The starting design is a 125-residue nanobody modelled against Cmr5, a CRISPR type III-B/RAMP module-associated protein from Pseudomonadota. All three of its CDR loops meet a largely helical surface. The structures and every effect on binding described here are computed, and none has been measured.

Target sequence: MRTMDQQRAEYAWEHVRGRCAKDYANLAKSMPAMVMTNGLMPTLAFLEGKGDAHHRRLLSDVLGWLIQRQILESEPDFRDAMEQLRKMSAREYQRATEETLAILKWIRHFADAVKE

Starting design: EVQLVESGGGLVQPGGSLTLSCAASGFSVSTYDMAWYRQAPGKKRELVAGIYVGGLRDYMDSVKGRFTISRDNAKNSVYLQMNSLRAEDTAVYYCATPISDDYDIRNLTDDSGLWGQGTLVTVSS

Co-folded model of the target and the binder:
């Protein structure tokens, strides 16, 4: 039985391995601070609003973790995901934010390690 | 050999339904973002629906609520369920995936995507 942090590391590795994009890695480095400063939903909206490949891919990797953790239900599009987050209790929203920060720790480390 | 093969196209009445299938070989659909595009006569190819590895989906506005993209990892296939079909949905439908992580499924070109041969969907009264 693996710990939750080991499961986060496995997810991050599976989703960033083989990546060649330097821009994804640079974006991933800035994301924890953005979540801490601006909050979860504004950060996800920022990623959606940029619309290029590395912003969309990072958005998908983060939301995919929340789906795997059953924090988000079904496999939503962006609008459905935001509605679920908007309707959460304060405690559920805090959990979603904490899991996002936890997965971003691994995503940024692995993205930096394989970016070439 | 890496390829995508679409099937399920045909003639259907307005309001009807079809399911398109895309069978992948040479790679796993579980590890790549996948998309359905369509091209109507005289028009540019456009994204219809996409599914990211993490499970995020994307739909063009005119099909949201009517079309559903899904993935079956065991069959290494992607599906497009099309309901409430309209004449404007008539097109050749293509399955596609980016050739690398540098490309987003929403902006694939002939050079940035791996494409299937297409399957024709005709919606006619």
């Amino acid at each position: 039985m693996r710990t939750m942090d080991q499961q986060r590391a496995e997810y991050a590795w599976e989703h960033v391995r083989g990546r060649c994009a330097k821009d994804y890695a640079n974006l991933a480095k800035s994301m924890p601070a953005m979540v801490m400063t601006n909050g979860l939903m504004p950060t996800l909206a920022f990623l959606e609003g940029k619309g290029d490949a590395h912003h969309r891919r990072l958005l998908s990797d983060v939301l995919g973790w929340l789906i795997q953790r059953q924090i988000l239900e079904s496999e939503p599009d962006f609008r459905d995901a935001m509605e679920q987050l908007r309707k959460m209790s304060a405690r559920e929203y805090q959990r979603a934010t904490e899991e996002t920060l936890a997965i971003l720790k691994w995503i940024r480390h692995f993205a930096d390690a394989v970016k070439e | 050999e890496v390829q995508l093969v679409e099937s399920g196209g045909g003639l259907v009445q307005p309001g009807g339904s079809l399911t398109l299938s895309c069978a992948a070989s040479g790679f796993s659909v579980s590890t790549y973002d996948m998309a359905w595009y369509r091209q109507a006569p005289g028009k540019k190819r456009e994204l219809v629906a996409g599914i990211y590895v993490g499970g995020l989906r994307d739909y063009m506005d005119s099909v949201k609520g009517r079309f559903t993209i899904s993935r079956d990892n065991a069959k290494n296939s992607v599906y497009l369920q099309m309901n409430s079909l309209r004449a404007e949905d008539t097109a050749v439908y293509y399955c596609a995936t980016p050739i690398s992580d540098d490309y987003d499924i929403r902006n694939l070109t002939d050079d940035s995507g791996l494409w299937g041969q297409g399957t024709l969907v005709t919606v006619s009264s």

Numbering runs sequentially along each chain, without an antibody scheme. The binder's D33 and D101 form salt bridges with target R57, while its Y52, D58, D104 and R106 gather around target R56. CDR2 and framework K64 also reach the target's E75–D77 loop.

Binder D101, in CDR3, rests against target R19 and R57 and forms a salt bridge with the latter. Does the D101N variant bind better or worse than the start?

Prediction: Neither, it is about the same, and the edit is dropped. Asparagine loses the salt bridge but makes backbone-mediated hydrogen bonds with both arginines, which may compensate.

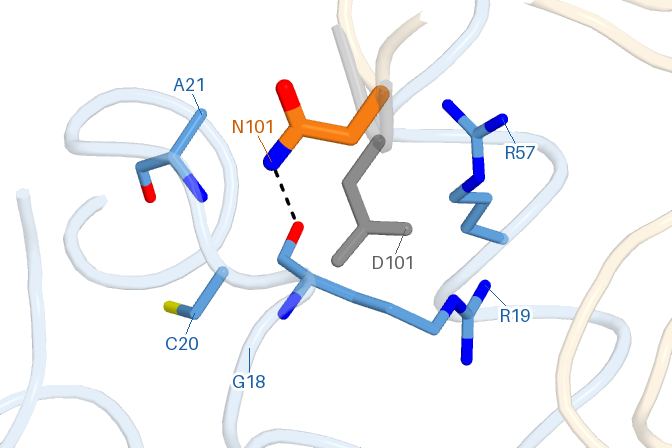
D101N near target R19 and R57, with the old side chain gray, the new one orange and target residues blue. Each close-up shows one of several predicted models, with close polar atoms joined by dashes; the discussion ignores those that don't recur across predictions.

Binder R106, in CDR3, lies against target R56 despite their like charges. Does binding drop with R106Y?

Prediction: Yes, sharply. The variant cannot be placed reliably on the target, so no contacts explain the loss.

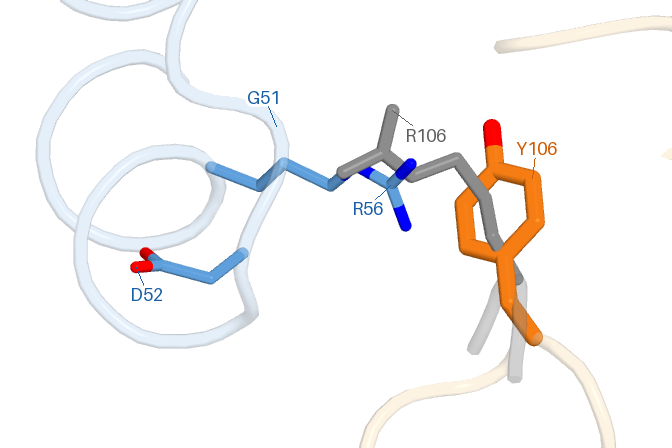
R106Y beside target G51, D52 and R56.

Is there any benefit from R106E, which reverses the charge of that same neighbor of target R56?

Prediction: None, it is a large liability, and the binding mode is uncertain. The arginine apparently supplies something that outweighs the repulsion.

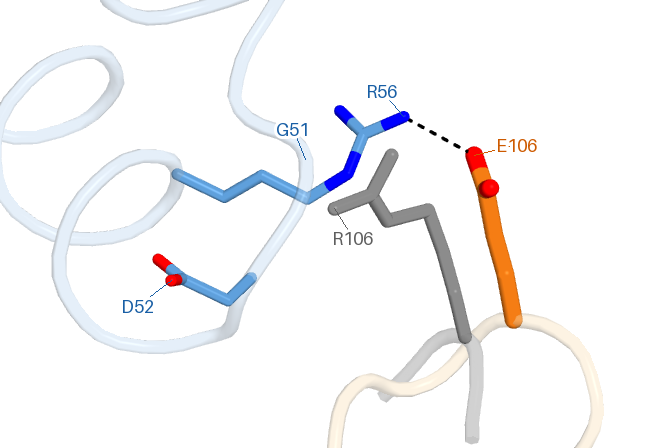
R106E beside target G51, D52 and R56.

Binder G54, in CDR2, grazes target Y11, H15, S60, G64 and I67. Does G54Y make a better, worse or equivalent binder?

Prediction: A far worse binder, with no dependable placement. A tyrosine ring is probably too bulky this close to the target.

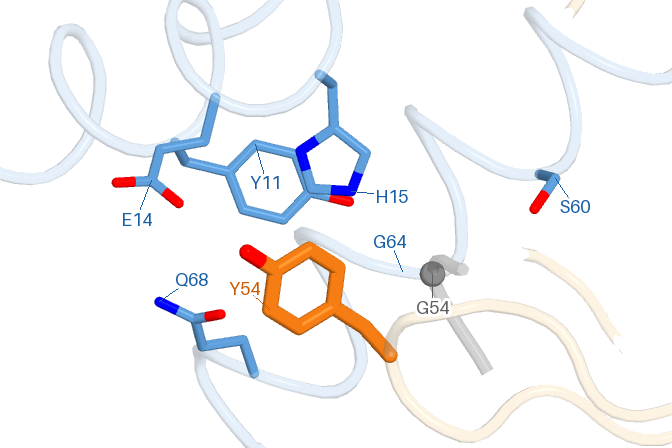
G54Y among target Y11, H15, S60 and G64.

Binder L56, in CDR2, nestles against target L59, S60 and D77. Would L56P bind better or worse?

Prediction: Far worse, and the model settles on no clear complex. Proline may both remove the leucine's packing and distort the loop.

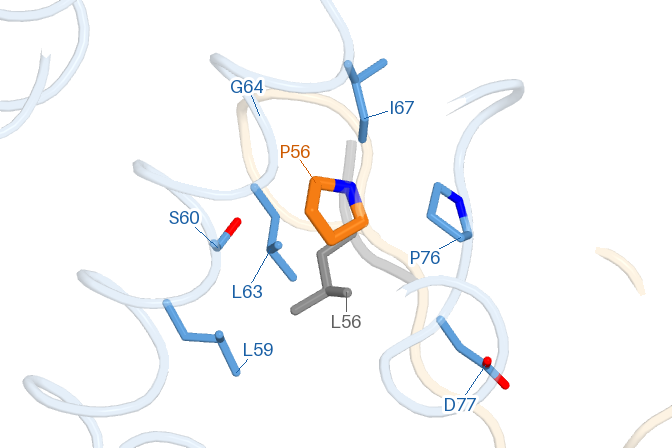
L56P laid onto the earlier design's pose, near target L59, S60 and D77.

Binder Y32, in CDR1, makes no consistent contact with the target. Does binding drop with Y32N?

Prediction: No, it climbs, and this variant becomes the best design so far. Asparagine makes no steady contact either, and binder D104 stops leaning on target R56, so the contacts do not explain the gain.

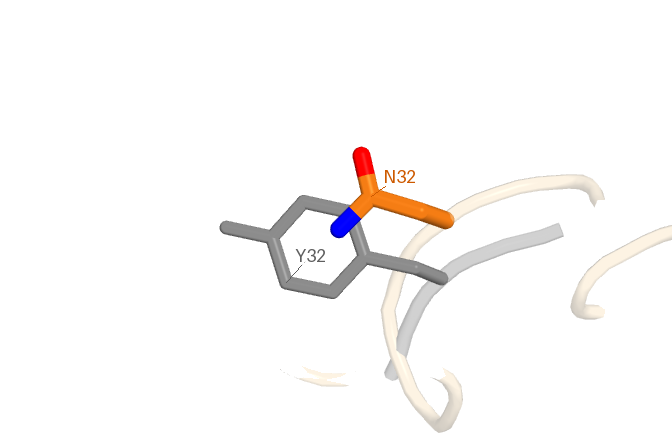
Y32N, with no target residue close enough to draw.

Binder D58, in CDR2, forms a salt bridge with target R56, and Y103, in CDR3, has a backbone hydrogen bond to target R57. Is there any benefit from adding D58A and Y103V together?

Prediction: Yes, a predicted benefit, and both join Y32N in the best design so far. A58 only brushes target D77, and V103 target A53. Binder D104 gains a salt bridge to target R56, binder K64 gains one to target D80, and binder R57 settles against target D77. Hydrogen bonds from binder Y52 to target R56 and binder R106 to target G51 disappear. The new pairings may outweigh these losses, but this variant cannot separate the edits.

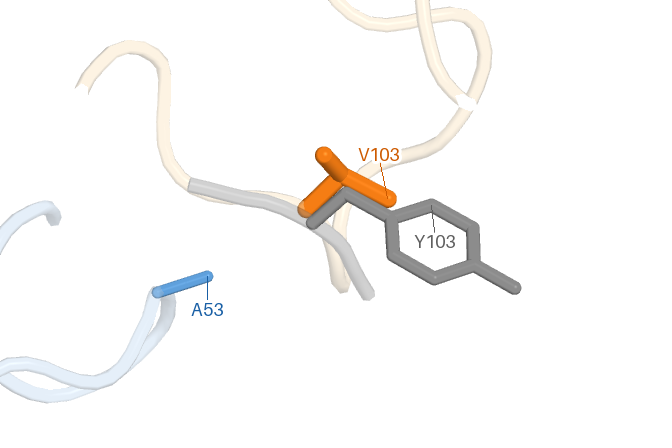
Y103V beside target A53.

Binder V53, in CDR2, lightly touches target H15 and S60. Is V53I better, worse or equivalent?

Prediction: Equivalent, so valine stays. Isoleucine still only skims target H15, though binder L56 now reaches target L63. The extra methyl group seems to find little to grip.

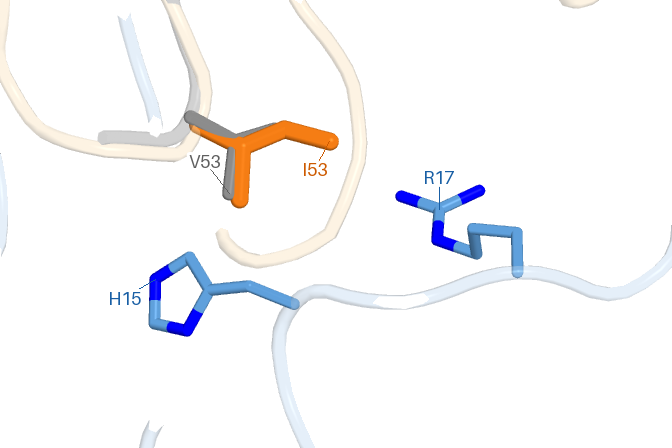
V53I near target H15 and R17.

In the best design so far, binder G54 has a backbone hydrogen bond to target S60, and binder R106 forms a salt bridge with target E48 while lying against R56. Does a variant carrying both G54N and R106Y bind the target better or worse?

Prediction: Worse, binding drops. N54 hydrogen-bonds to the backbone of target S60 and meets G64, while Y106 keeps target R56 but loses E48. Binder L56 shifts from target L59 to L63 and I67, and binder Y52 leaves target R56. The lost salt bridge may contribute, though either edit could be responsible.

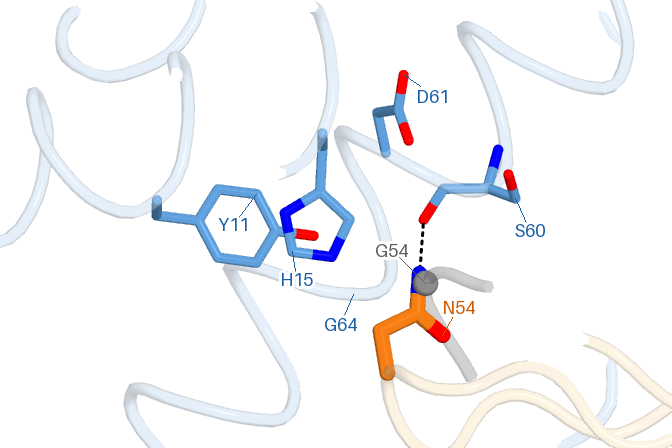
G54N near target H15, S60 and G64.

R106K keeps a positive binder side chain where arginine meets target E48 and R56. Does binding drop?

Prediction: Yes, it drops. Lysine retains both contacts, but binder Y52 loses its packing against target R56. Charge alone seems insufficient, and arginine's longer reach and flat tip may help organize this patch.

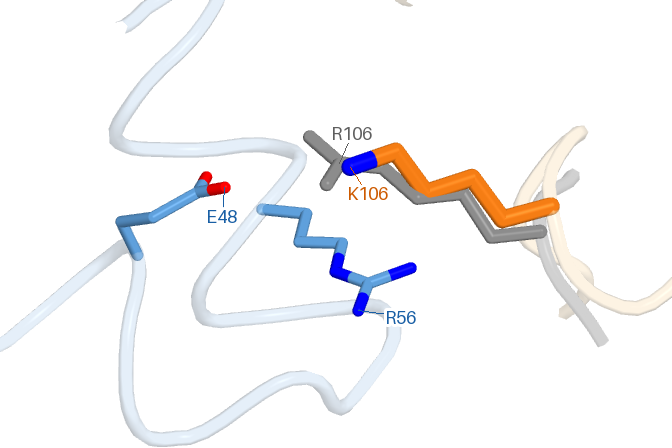
R106K with target E48 and R56.

Binder D33, in CDR1, pairs with target R57, and Y52, in CDR2, lies against target R56 and S60. Is there any benefit from D33W with Y52S?

Prediction: None, the pair is a large liability and yields no trustworthy complex. Losing the charge, losing the ring or adding tryptophan's bulk could each be the cause.

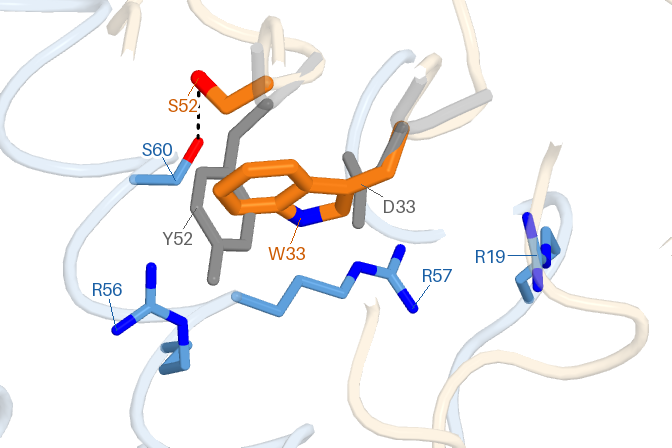
Y52S and D33W near target R19, R56, R57 and S60.

Y52D alone replaces the ring against target R56 and S60 with a short acid. Is this binder better, worse or equivalent?

Prediction: Far worse, with its position on the target unresolved. An opposite charge apparently cannot replace the ring's broad surface.

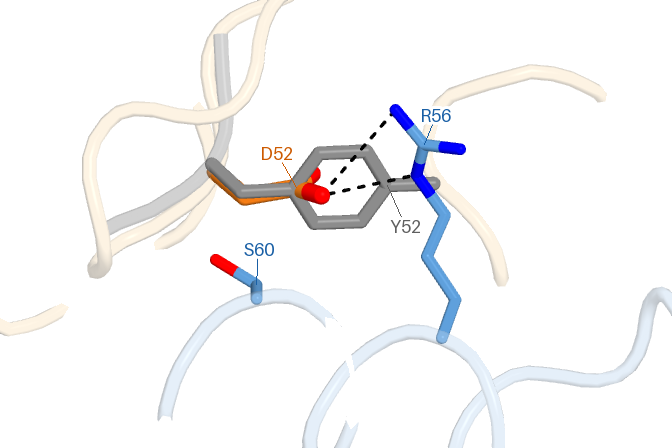
Y52D beside target R56 and S60.

Y52Q offers target R56 and S60 a neutral polar side chain instead. Does it bind better or worse than the best design so far?

Prediction: Far worse, again without a reliable fit. The ability to hydrogen-bond does not seem to be enough here.

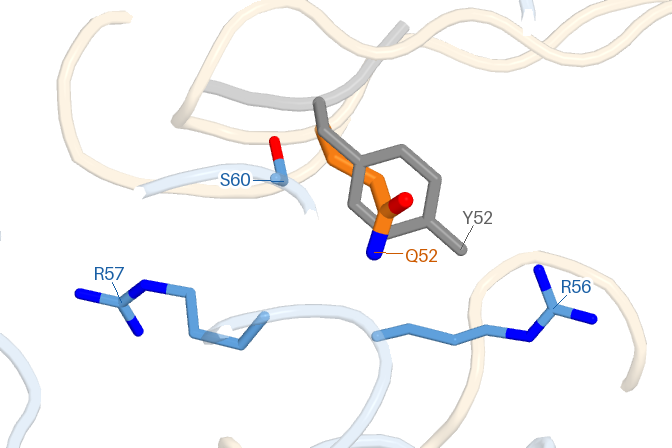
Y52Q near target R56, R57 and S60.

Binder R57, in CDR2, forms a salt bridge with target E75, touches D77 and shares a backbone hydrogen bond with P76. Binder A58 grazes target D77. Does binding drop with R57P and A58D together?

Prediction: Yes, steeply. Proline touches target P76 and D77 but lacks the charge and backbone NH for the former bonds. D58 regains target R56 as binder D104 loses its salt bridge there. Both changes plausibly cost something.

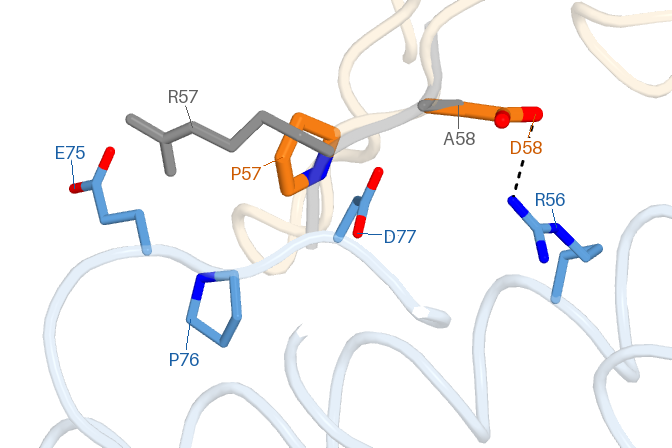
R57P and A58D with target R56, E75, P76 and D77.

Binder D104, in CDR3, sits against target A53 and forms a salt bridge with R56. Is there any benefit from D104Q?

Prediction: None, it is a large liability, and no convincing complex emerges. The likely cause is the loss of a negative partner for target R56.

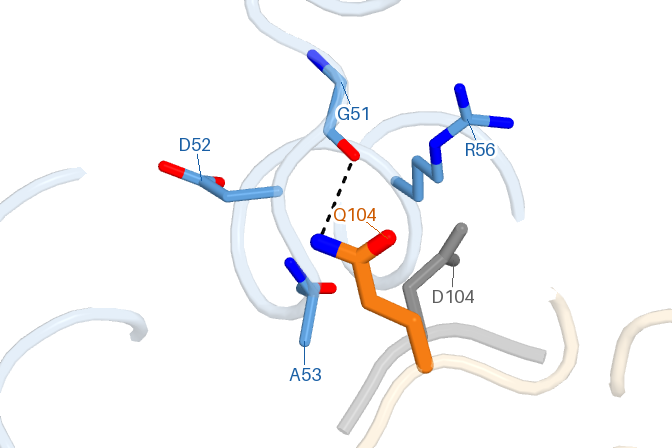
D104Q near target A53 and R56.

Y52L puts a branched hydrophobic side chain where the binder's ring meets target R56 and S60. Is it better, worse or equivalent?

Prediction: A far worse binder. Leucine touches both residues, and binder G55 gains a backbone hydrogen bond to target S60, so the contacts do not explain the drop. Together with the other edits here, it suggests that tyrosine's flat ring matters.

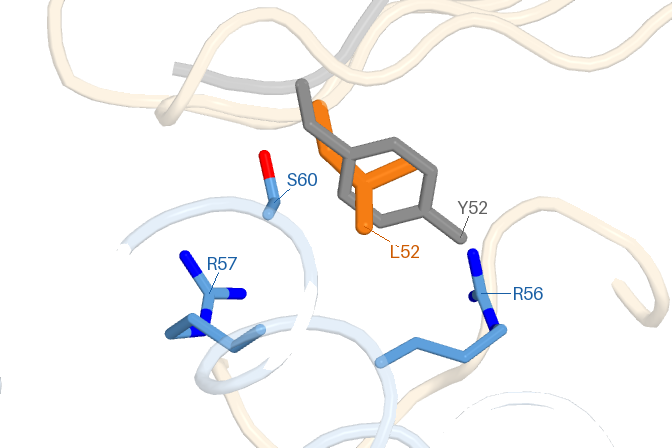
Y52L near target R56, R57 and S60.

Binder V103 makes only glancing contact with target A53. Does V103Y, which restores the starting residue, bind better or worse?

Prediction: Better, binding improves, and the edit is kept. Tyrosine only skims target A53 and R57, but binder D101 now rests against target R57, so the ring may help position CDR3. This also points to D58A as the source of the earlier paired gain.

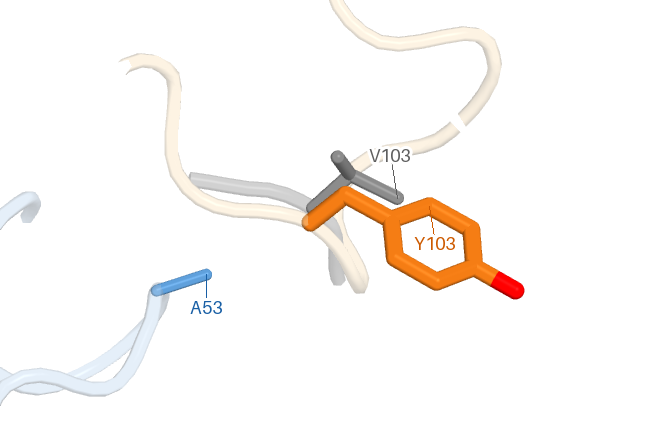
V103Y beside target A53.

The best design overall carries Y32N and D58A and is predicted to bind far better than the start, with a confidently modelled interface.

Final design: EVQLVESGGGLVQPGGSLTLSCAASGFSVSTNDMAWYRQAPGKKRELVAGIYVGGLRAYMDSVKGRFTISRDNAKNSVYLQMNSLRAEDTAVYYCATPISDDYDIRNLTDDSGLWGQGTLVTVSS

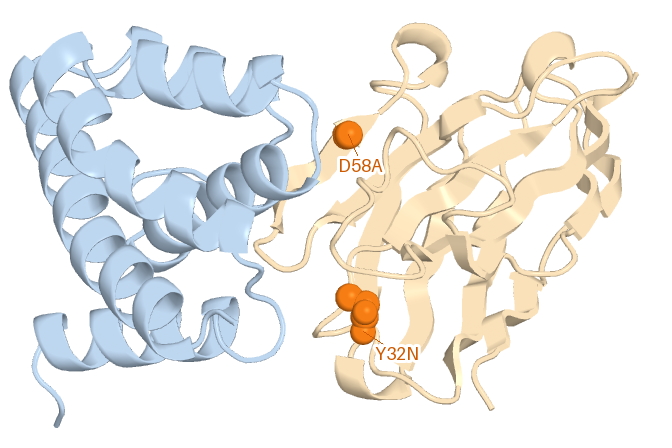
The final complex, with the target pale blue, the binder pale orange and the Y32N and D58A side chains as orange spheres.

The predictions favor a binder that meets this target's arginines with well-placed acids: D33 for target R19 and R57, and D104 for target R56. Binder D101 also pairs with target R57, though asparagine is tolerated there. Around target R56, they favor tyrosine at binder position 52, alanine over aspartate at 58, and arginine at 106, which also reaches target E48.

Along CDR2, the preferred residues are a small G54 by target S60, a hydrophobic L56 against target L59, and R57 holding target E75 and P76. Framework D61 pairs with target R79, and framework K64 with target D77 and D80. Binder N32 and Y103 are favored despite little direct contact, and position 53 accepts valine or isoleucine. The predictions argue against bulk at 54, proline in this stretch of CDR2, removing the charge at 104, and replacing Y52 or R106, even with a residue as similar as lysine is to arginine.